The target is the HTH-type transcriptional regulator MgrA from Actinomycetes.

Target sequence: MTAQPATPPLSAAQDNPLSWAVFTLARSHRALAASLLAPLGLFPGQELMLFQLWDCDGRSQKELGDLQKLDHSTVAKSVQRLERAGLVTRSRSSEDGRVTLVHLTHKGRALEQPVRAAWAELEERTAHSLSADQREVFATTAARLLAAIEATPPAPLLLNSVEASE

Starting binder: MTKDEIEDAIMKVVFYAMKGERDKAREKKDEFAKELRASHSNEKLIKAALDFAENGIQSFYPSESAMYKLVDKFL

Predicted complex (target, then binder):
């Protein structure tokens, strides 16, 4: 609305405006999502797995992990926590006993509408000042950036960097 | 504390923070710190786990994956 900035730009924002925008937007967007999901008892990120099951119940743990780019141990732990919350059950596939299938419970199915409503509010509160065209351009551009990042081989982890961060 | 108990404690702190109950979140972090130090002695890991919980209180909400990887380092 008003053109007056509330805060002077940082040099990092001036020097690397794309990276700064992505970082600060992502942090604020995640905090808003958390506040909307908290009344539903969901830790941020858990709704993403539930979306996959609401779209197609009975997916395997491997499929869920692949779709979210999570390693095997991480997806197994995440599914375990949804099961402890009473939202899903796990079973062995009758076709291949090495495959774990994940099914929604009645409680897990009941969360679909409230979570979709929370995401709809997240969308509106995030983008209410943008036209439909601006929203589409942003989403398309973000998808191109994500695809480019995911196509780039990751740099090797520096084994000592964890200790330096402390 | 077991690994599952550590994860539960971290998530409890973060959940109170998500609900806007910062005082309660800090109380639960203090309880977590006492329990964690009573059963573990690796101060680098203890500090990392407490800092992870503190990031939630500061509204950073670190990823579920990052929590699991951190906690997996405890014996």
């Amino acid at each position: 609305m008003t053109a007056q900035p509330a805060t002077p730009p940082l040099s990092a924002a001036q020097d690397n405006p794309l990276s700064w925008a992505v970082f600060t937007l992502a942090r604020s967007h995640r905090a808003l999502a958390a506040s909307l999901l908290a009344p539903l008892g969901l830790f941020p990120g858990q709704e993403l797995m539930l979306f996959q099951l609401w779209d197609c119940d009975g997916r395997s743990q491997k499929e869920l992990g692949d779709l979210q780019k999570l390693d095997h141990s991480t997806v197994a732990k995440s599914v375990q926590r949804l099961e402890r919350a009473g939202l899903v059950t796990r079973s062995r596939s009758s076709e291949d006993g090495r495959v774990t299938l994940v099914h929604l419970t009645h409680k897990g199915r009941a969360l679909e509408q409230p979570v979709r409503a929370a995401w709809a509010e997240l969308e509106e509160r995030t983008a209410h000042s943008l036209s439909a065209d601006q929203r589409e351009v942003f989403a398309t551009t973000a998808a191109r950036l994500l695809a480019a990042i995911e196509a780039t081989p990751p740099a090797p982890l520096l084994l000592n960097s964890v200790e330096a961060s402390e | 504390m077991t690994k599952d108990e550590i994860e539960d404690a971290i998530m409890k702190v973060v959940f109170y923070a998500m609900k806007g109950e910062r005082d309660k979140a800090r109380e639960k972090k203090d309880e977590f710190a006492k329990e964690l130090r009573a059963s573990h002695s690796n101060e680098k890991l203890i500090k990392a786990a407490l800092d992870f919980a503190e990031n939630g209180i500061q509204s950073f909400y670190p990823s579920e994956s990052a929590m699991y990887k951190l906690v997996d380092k405890f014996l």

The structures here are computed rather than measured, so every effect on binding is a prediction.

The binder bearing glycine in place of Phe60 is predicted to perform about like the starting design, which remains the baseline. This loop residue gives up its packing against target Arg27, the binder shifts, and its Tyr61 loses a backbone hydrogen bond to target Arg30. Apparently the ring is dispensable.

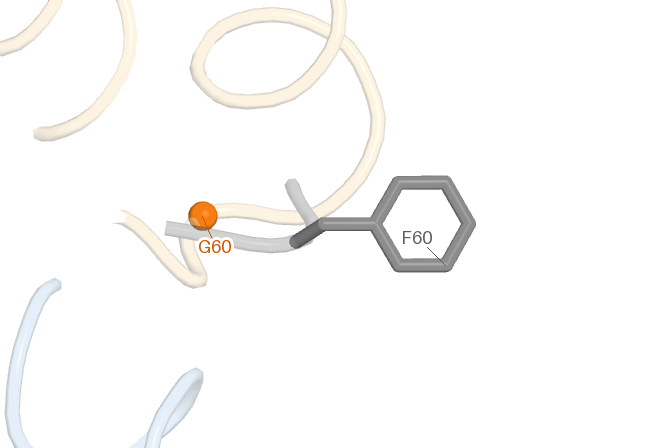
Glycine (orange) in place of Phe60 (gray), with the old binder laid onto the new pose and no target residue (blue in other close-ups) near enough to draw. Only one of the repeated predictions is pictured each time, with dashes for its possible hydrogen bonds; some don't hold up in repeat predictions, and the text doesn't count them.

The modelled grip of a variant with threonine in place of Ser41, glutamate in place of Ser59, glycine in place of Phe60 and methionine in place of Pro62 tightens. Glu59, on helix 3, forms a salt bridge with target Arg27, while Met62 settles onto target Phe43, which the loop's proline only grazed. Thr41 makes no lasting contact. The charge pair and added hydrophobic contact are plausible causes, though neither is isolated. All four mutations enter the baseline.

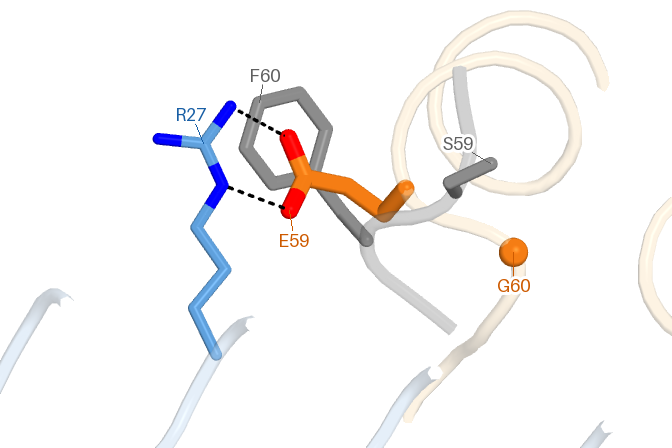
Glutamate at 59 and glycine at 60, with target Arg27.

Putting tryptophan in place of Glu7, glutamine in place of Asp8, tyrosine in place of Met11 and arginine in place of Ser65 greatly weakens predicted binding. No reliable pose emerges. In the baseline, the helix 1 acids pair with the target's Lys77, Arg81 and Arg84, and Met11 lies against its Phe43 and Arg81; Ser65, on helix 4, is peripheral. Removing negative charge and adding bulk there probably both hurt.

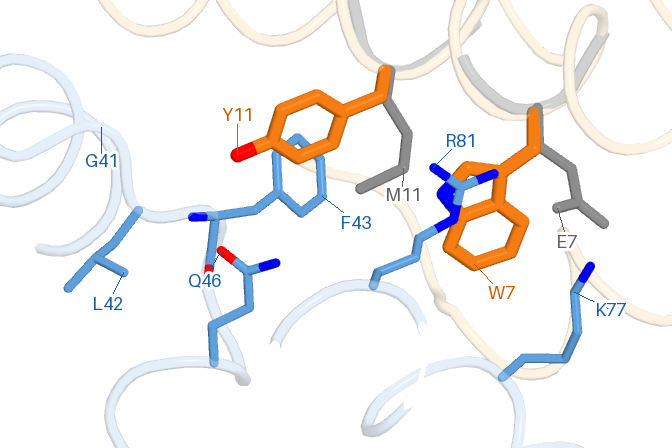
Tyrosine at 11 and tryptophan at 7, laid onto the earlier pose near target Phe43, Lys77 and Arg81.

For lysine in place of the binder's Glu43, the model gives essentially unaltered binding. Neither side chain at this helix 3 position holds a steady contact with the target, which likely explains why reversing the charge matters so little. The baseline stays.

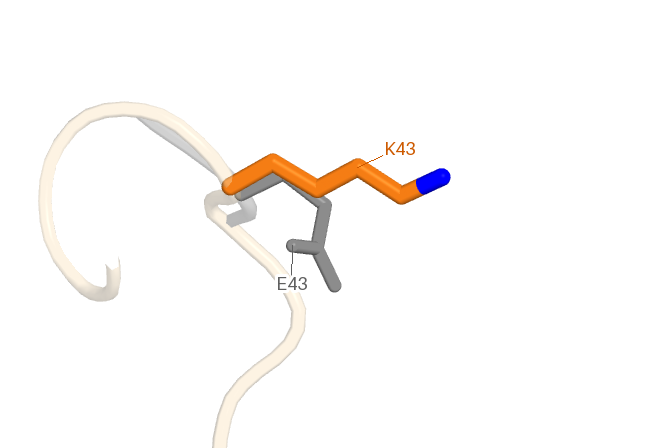
Lysine in place of binder Glu43, with no target residue near enough to draw.

Basically, tyrosine in place of Phe15 with glycine in place of Glu64 pushes predicted binding sharply downward. The model cannot place this variant with confidence. Phe15, on helix 1, had rested on target Ala38 and Gly41, and Glu64, on helix 4, had hydrogen-bonded to target Ser78. A hydroxyl may fit that snug patch poorly, or glycine may loosen the helix.

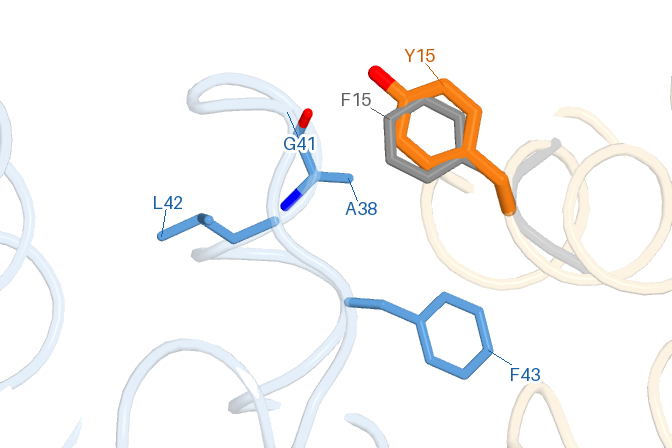
Tyrosine at 15, laid onto the earlier pose near target Ala38, Gly41, Leu42 and Phe43.

The binder bearing lysine in place of Val14, glutamate in place of Met18, tyrosine in place of Lys19 and aspartate in place of Glu59 is predicted to fall far short of the baseline. It has no dependable pose. On helix 1, Val14 and Met18 had together covered the target's nonpolar Ala34, Ala38, Phe43 and Pro44, where burying charges should be costly. The shorter aspartate might also miss target Arg27.

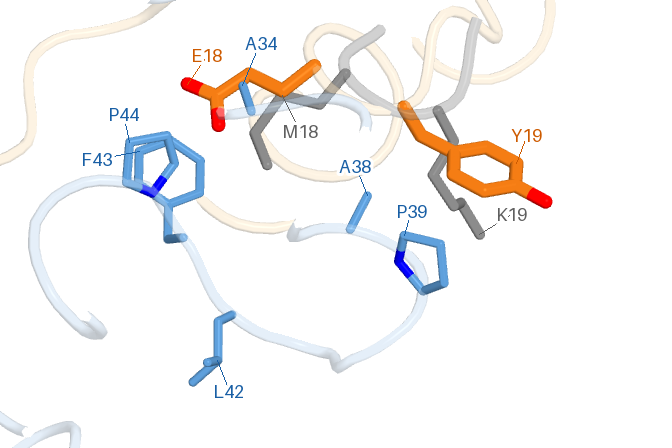
Glutamate at 18 and tyrosine at 19, laid onto the earlier pose near target Ala34, Ala38, Phe43 and Pro44.

With isoleucine in place of Phe15 and glycine in place of Ala66, the computed grip loosens. Isoleucine only brushes target Ala38 and Phe43, losing the ring's packing on Ala38 and Gly41, perhaps because it is short and branched. Position 66 has no steady target contact, though glycine could destabilize helix 4.

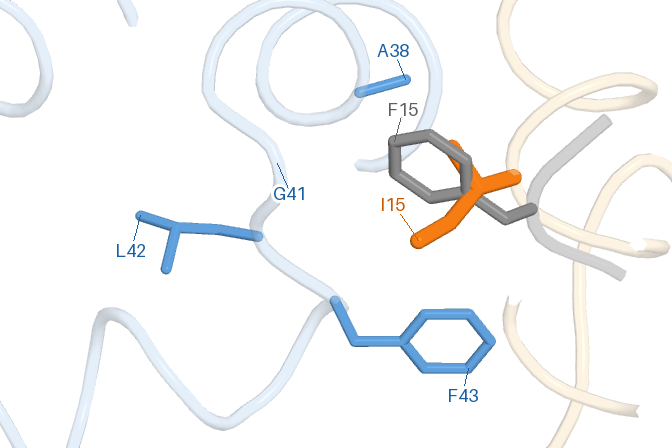
Isoleucine in place of Phe15, with target Ala38, Gly41, Leu42 and Phe43.

Methionine in place of Glu64 strengthens predicted binding. The hydrogen bond to target Ser78 gives way to packing on target Phe43, and the binder's Asp4 gains a salt bridge with target Arg84. A flexible, nonpolar side chain seems to suit the edge of that ring better than an acid does. This single mutation joins the baseline.

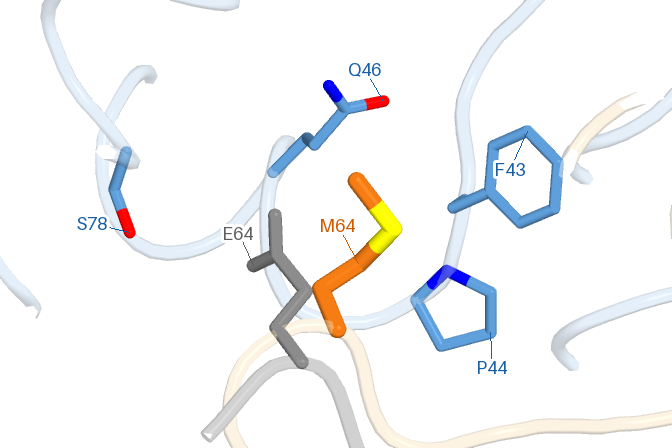
Methionine in place of Glu64, with target Phe43, Pro44, Gln46 and Ser78.

For tyrosine in place of Glu59, modelled binding is about the same, and the baseline keeps glutamate. The salt bridge with target Arg27 becomes packing against the same arginine. An aromatic ring can lie along an arginine side chain, which may compensate for the lost charge pair.

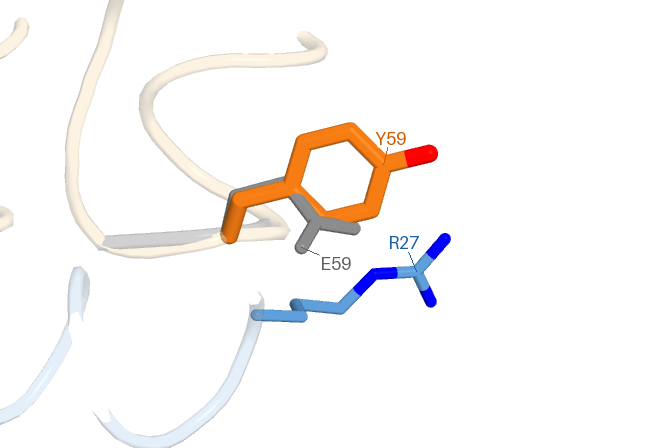
Tyrosine in place of Glu59, with target Arg27.

Proline in place of Met64 drives predicted binding steeply downward. Proline still packs on target Phe43, so the contacts do not explain the drop. Its rigid ring and missing amide hydrogen may strain this end of helix 4.

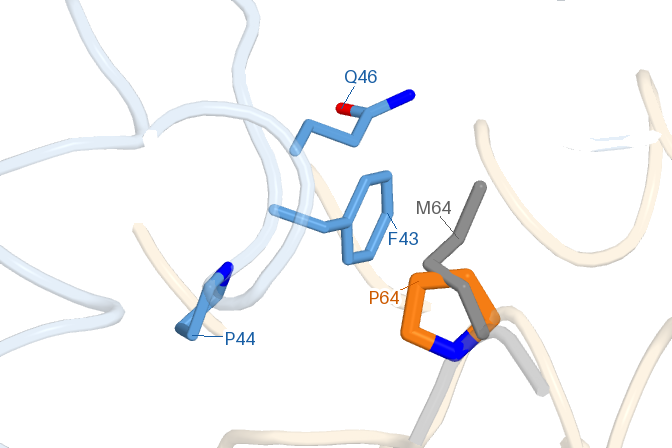
Proline in place of Met64, with target Phe43, Pro44 and Gln46.

The binder bearing histidine in place of Ala66 is expected to perform like the baseline and is not kept. Alanine just grazed target Glu166, and histidine finds no steady partner. The salt bridge from binder Asp4 to target Arg84 also lapses, at no evident cost.

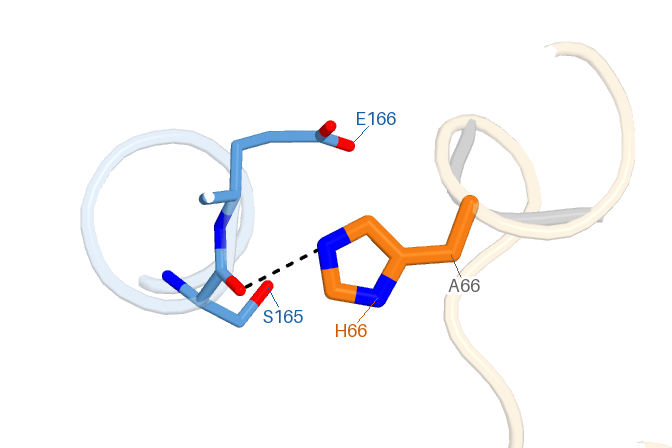
Histidine in place of Ala66, with target Ser165 and Glu166.

The predicted grip of a variant with isoleucine in place of Val13, leucine in place of Phe15, lysine in place of Glu21 and threonine in place of Glu59 slackens. Positions 13 and 21, on helix 1 and in a loop, stay clear of the target. In a shifted pose, Leu15 reaches target Ala34 but leaves Gly41, binder Val14 comes off target Phe43, and Thr59 trades the salt bridge with target Arg27 for a backbone hydrogen bond. Any of these could contribute.

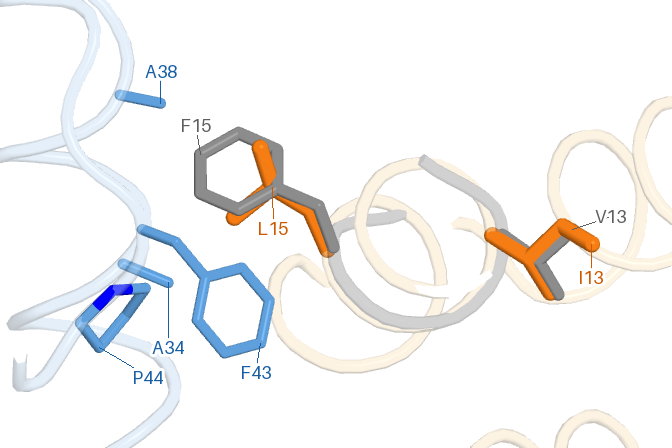
Leucine at 15 and isoleucine at 13 near target Ala34, Ala38, Phe43 and Pro44, with the old binder laid onto the new pose.

Methionine in place of Phe15, together with serine in place of Asp51, improves predicted binding. Met15 keeps the ring's contacts with target Ala38, Gly41 and Phe43, while position 51, on helix 3, stays off the interface. Binder Lys19 now packs on target Ala38, and binder Lys69 pairs with target Asp71. An unbranched chain may let the helices seat better, though the mutations are not tested separately. Both enter the baseline.

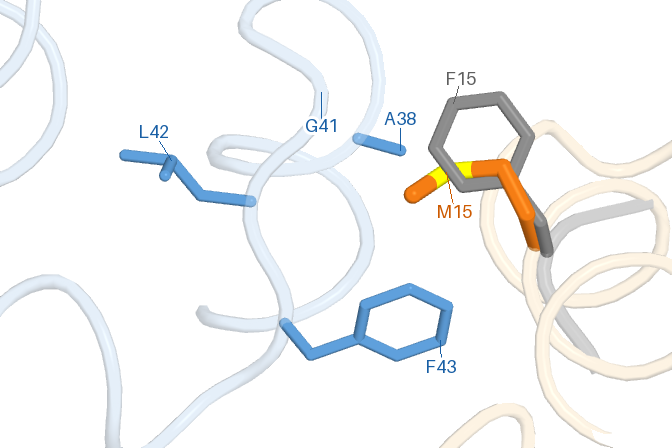
Methionine in place of Phe15, with target Ala38, Gly41, Leu42 and Phe43.

For glutamate in place of Asp4, aspartate in place of Met15, arginine in place of Lys19 and arginine in place of Tyr61, the model gives severely impaired binding. The pose moves. Arg19 spreads along target Ala34, Ser35 and Ala38, but Glu4, on helix 1, keeps target Arg84 while losing Lys77 and Arg81. Asp15 brings charge against target Phe43, and the loop's Arg61 approaches the like-charged target Arg30. These mismatches probably add up.

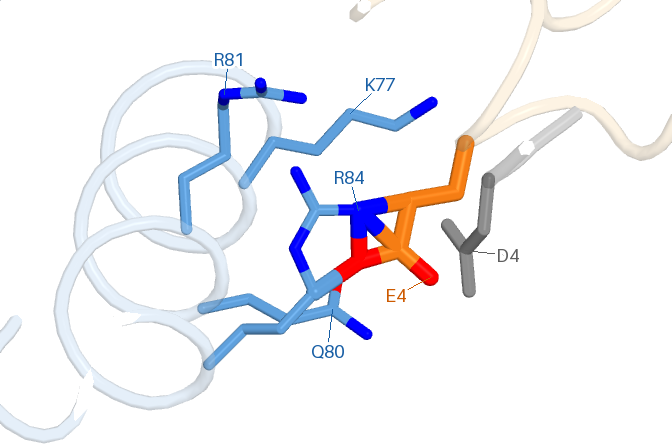
Glutamate in place of Asp4, with target Lys77, Gln80, Arg81 and Arg84.

Basically, arginine in place of Glu7, tyrosine in place of Met11, leucine in place of Met18 and valine in place of Tyr68 send predicted binding far downward. No trustworthy pose is found. Arg7 would face the target's Lys77 and Arg81, inviting repulsion, and valine is probably too small to replace Tyr68, which lay across target Lys77, Ser78 and Arg81 from helix 4. The methionine replacements cannot be judged separately.

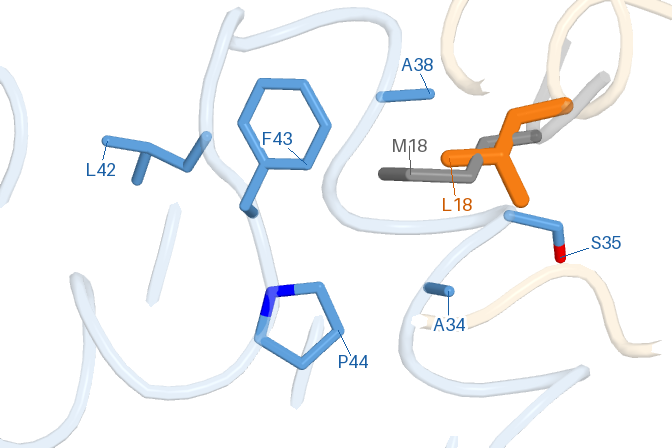
Leucine at 18, laid onto the earlier pose near target Ala34, Ala38, Phe43 and Pro44.

The binder bearing arginine in place of Met18 is predicted to underperform the baseline by a wide margin. Arginine hydrogen-bonds to the backbone of target Ala34 and Leu42, but loses packing on target Pro44, and binder Lys19 leaves target Ala38. The new bonds apparently cannot repay the cost of putting charge in this nonpolar patch.

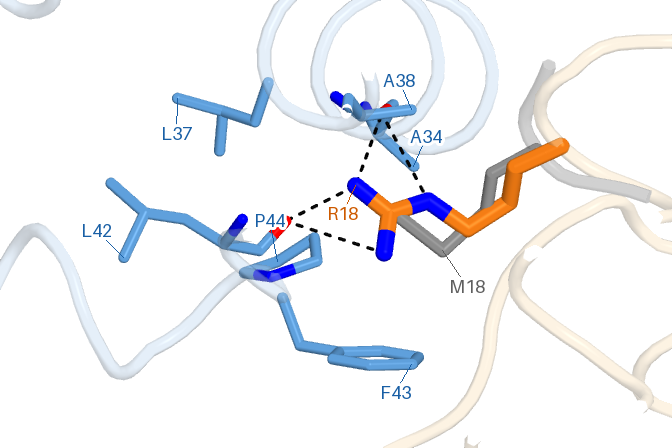
Arginine in place of Met18, with target Ala34, Ala38, Leu42, Phe43 and Pro44.

With alanine in place of Ser65, the modelled grip neither tightens nor loosens appreciably. Serine only skimmed target Leu70 and Thr74, and alanine still skims Thr74, so the hydroxyl seems to add little. The baseline stands.

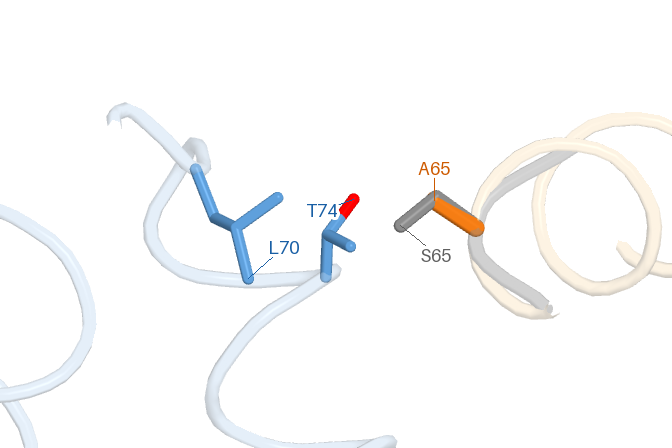
Alanine in place of Ser65, with target Leu70 and Thr74.

The best design, predicted to bind far better than the starting one and with a confidently modelled interface, carries Met15, Thr41, Ser51, Glu59, Gly60, Met62 and Met64.

Final binder: MTKDEIEDAIMKVVMYAMKGERDKAREKKDEFAKELRASHTNEKLIKAALSFAENGIQEGYMSMSAMYKLVDKFL

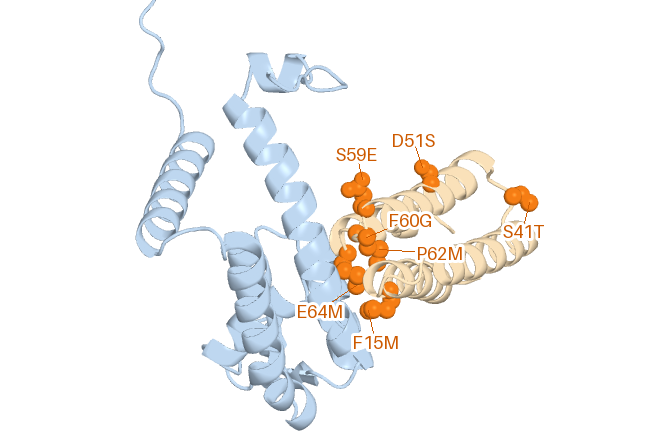
The final complex, with the target pale blue, the binder pale orange and side chains that differ from the start as orange spheres.

The predictions favor a binder that surrounds target Phe43 and the neighboring Ala34, Ala38, Gly41 and Pro44 with nonpolar side chains: valine at 14 and flexible methionines at 11, 15, 18, 62 and 64. Single mutations support this most directly at 18 and 64. Alongside, the favored design sets Asp4, Glu7 and Asp8 against the target's Lys77, Arg81 and Arg84, with Tyr68 covering part of that basic patch. Binder Tyr61 packs on target Arg30, binder Lys69 pairs with target Asp71, and either glutamate or tyrosine at 59 serves target Arg27.

The predictions argue against charge in the nonpolar patch and proline at 64. Less certainly, since these come with other mutations, they disfavor branched side chains at 15, bulky aromatics at 11, and positive residues facing the target's arginines. Binder positions 43, 60, 65 and 66 appear more forgiving.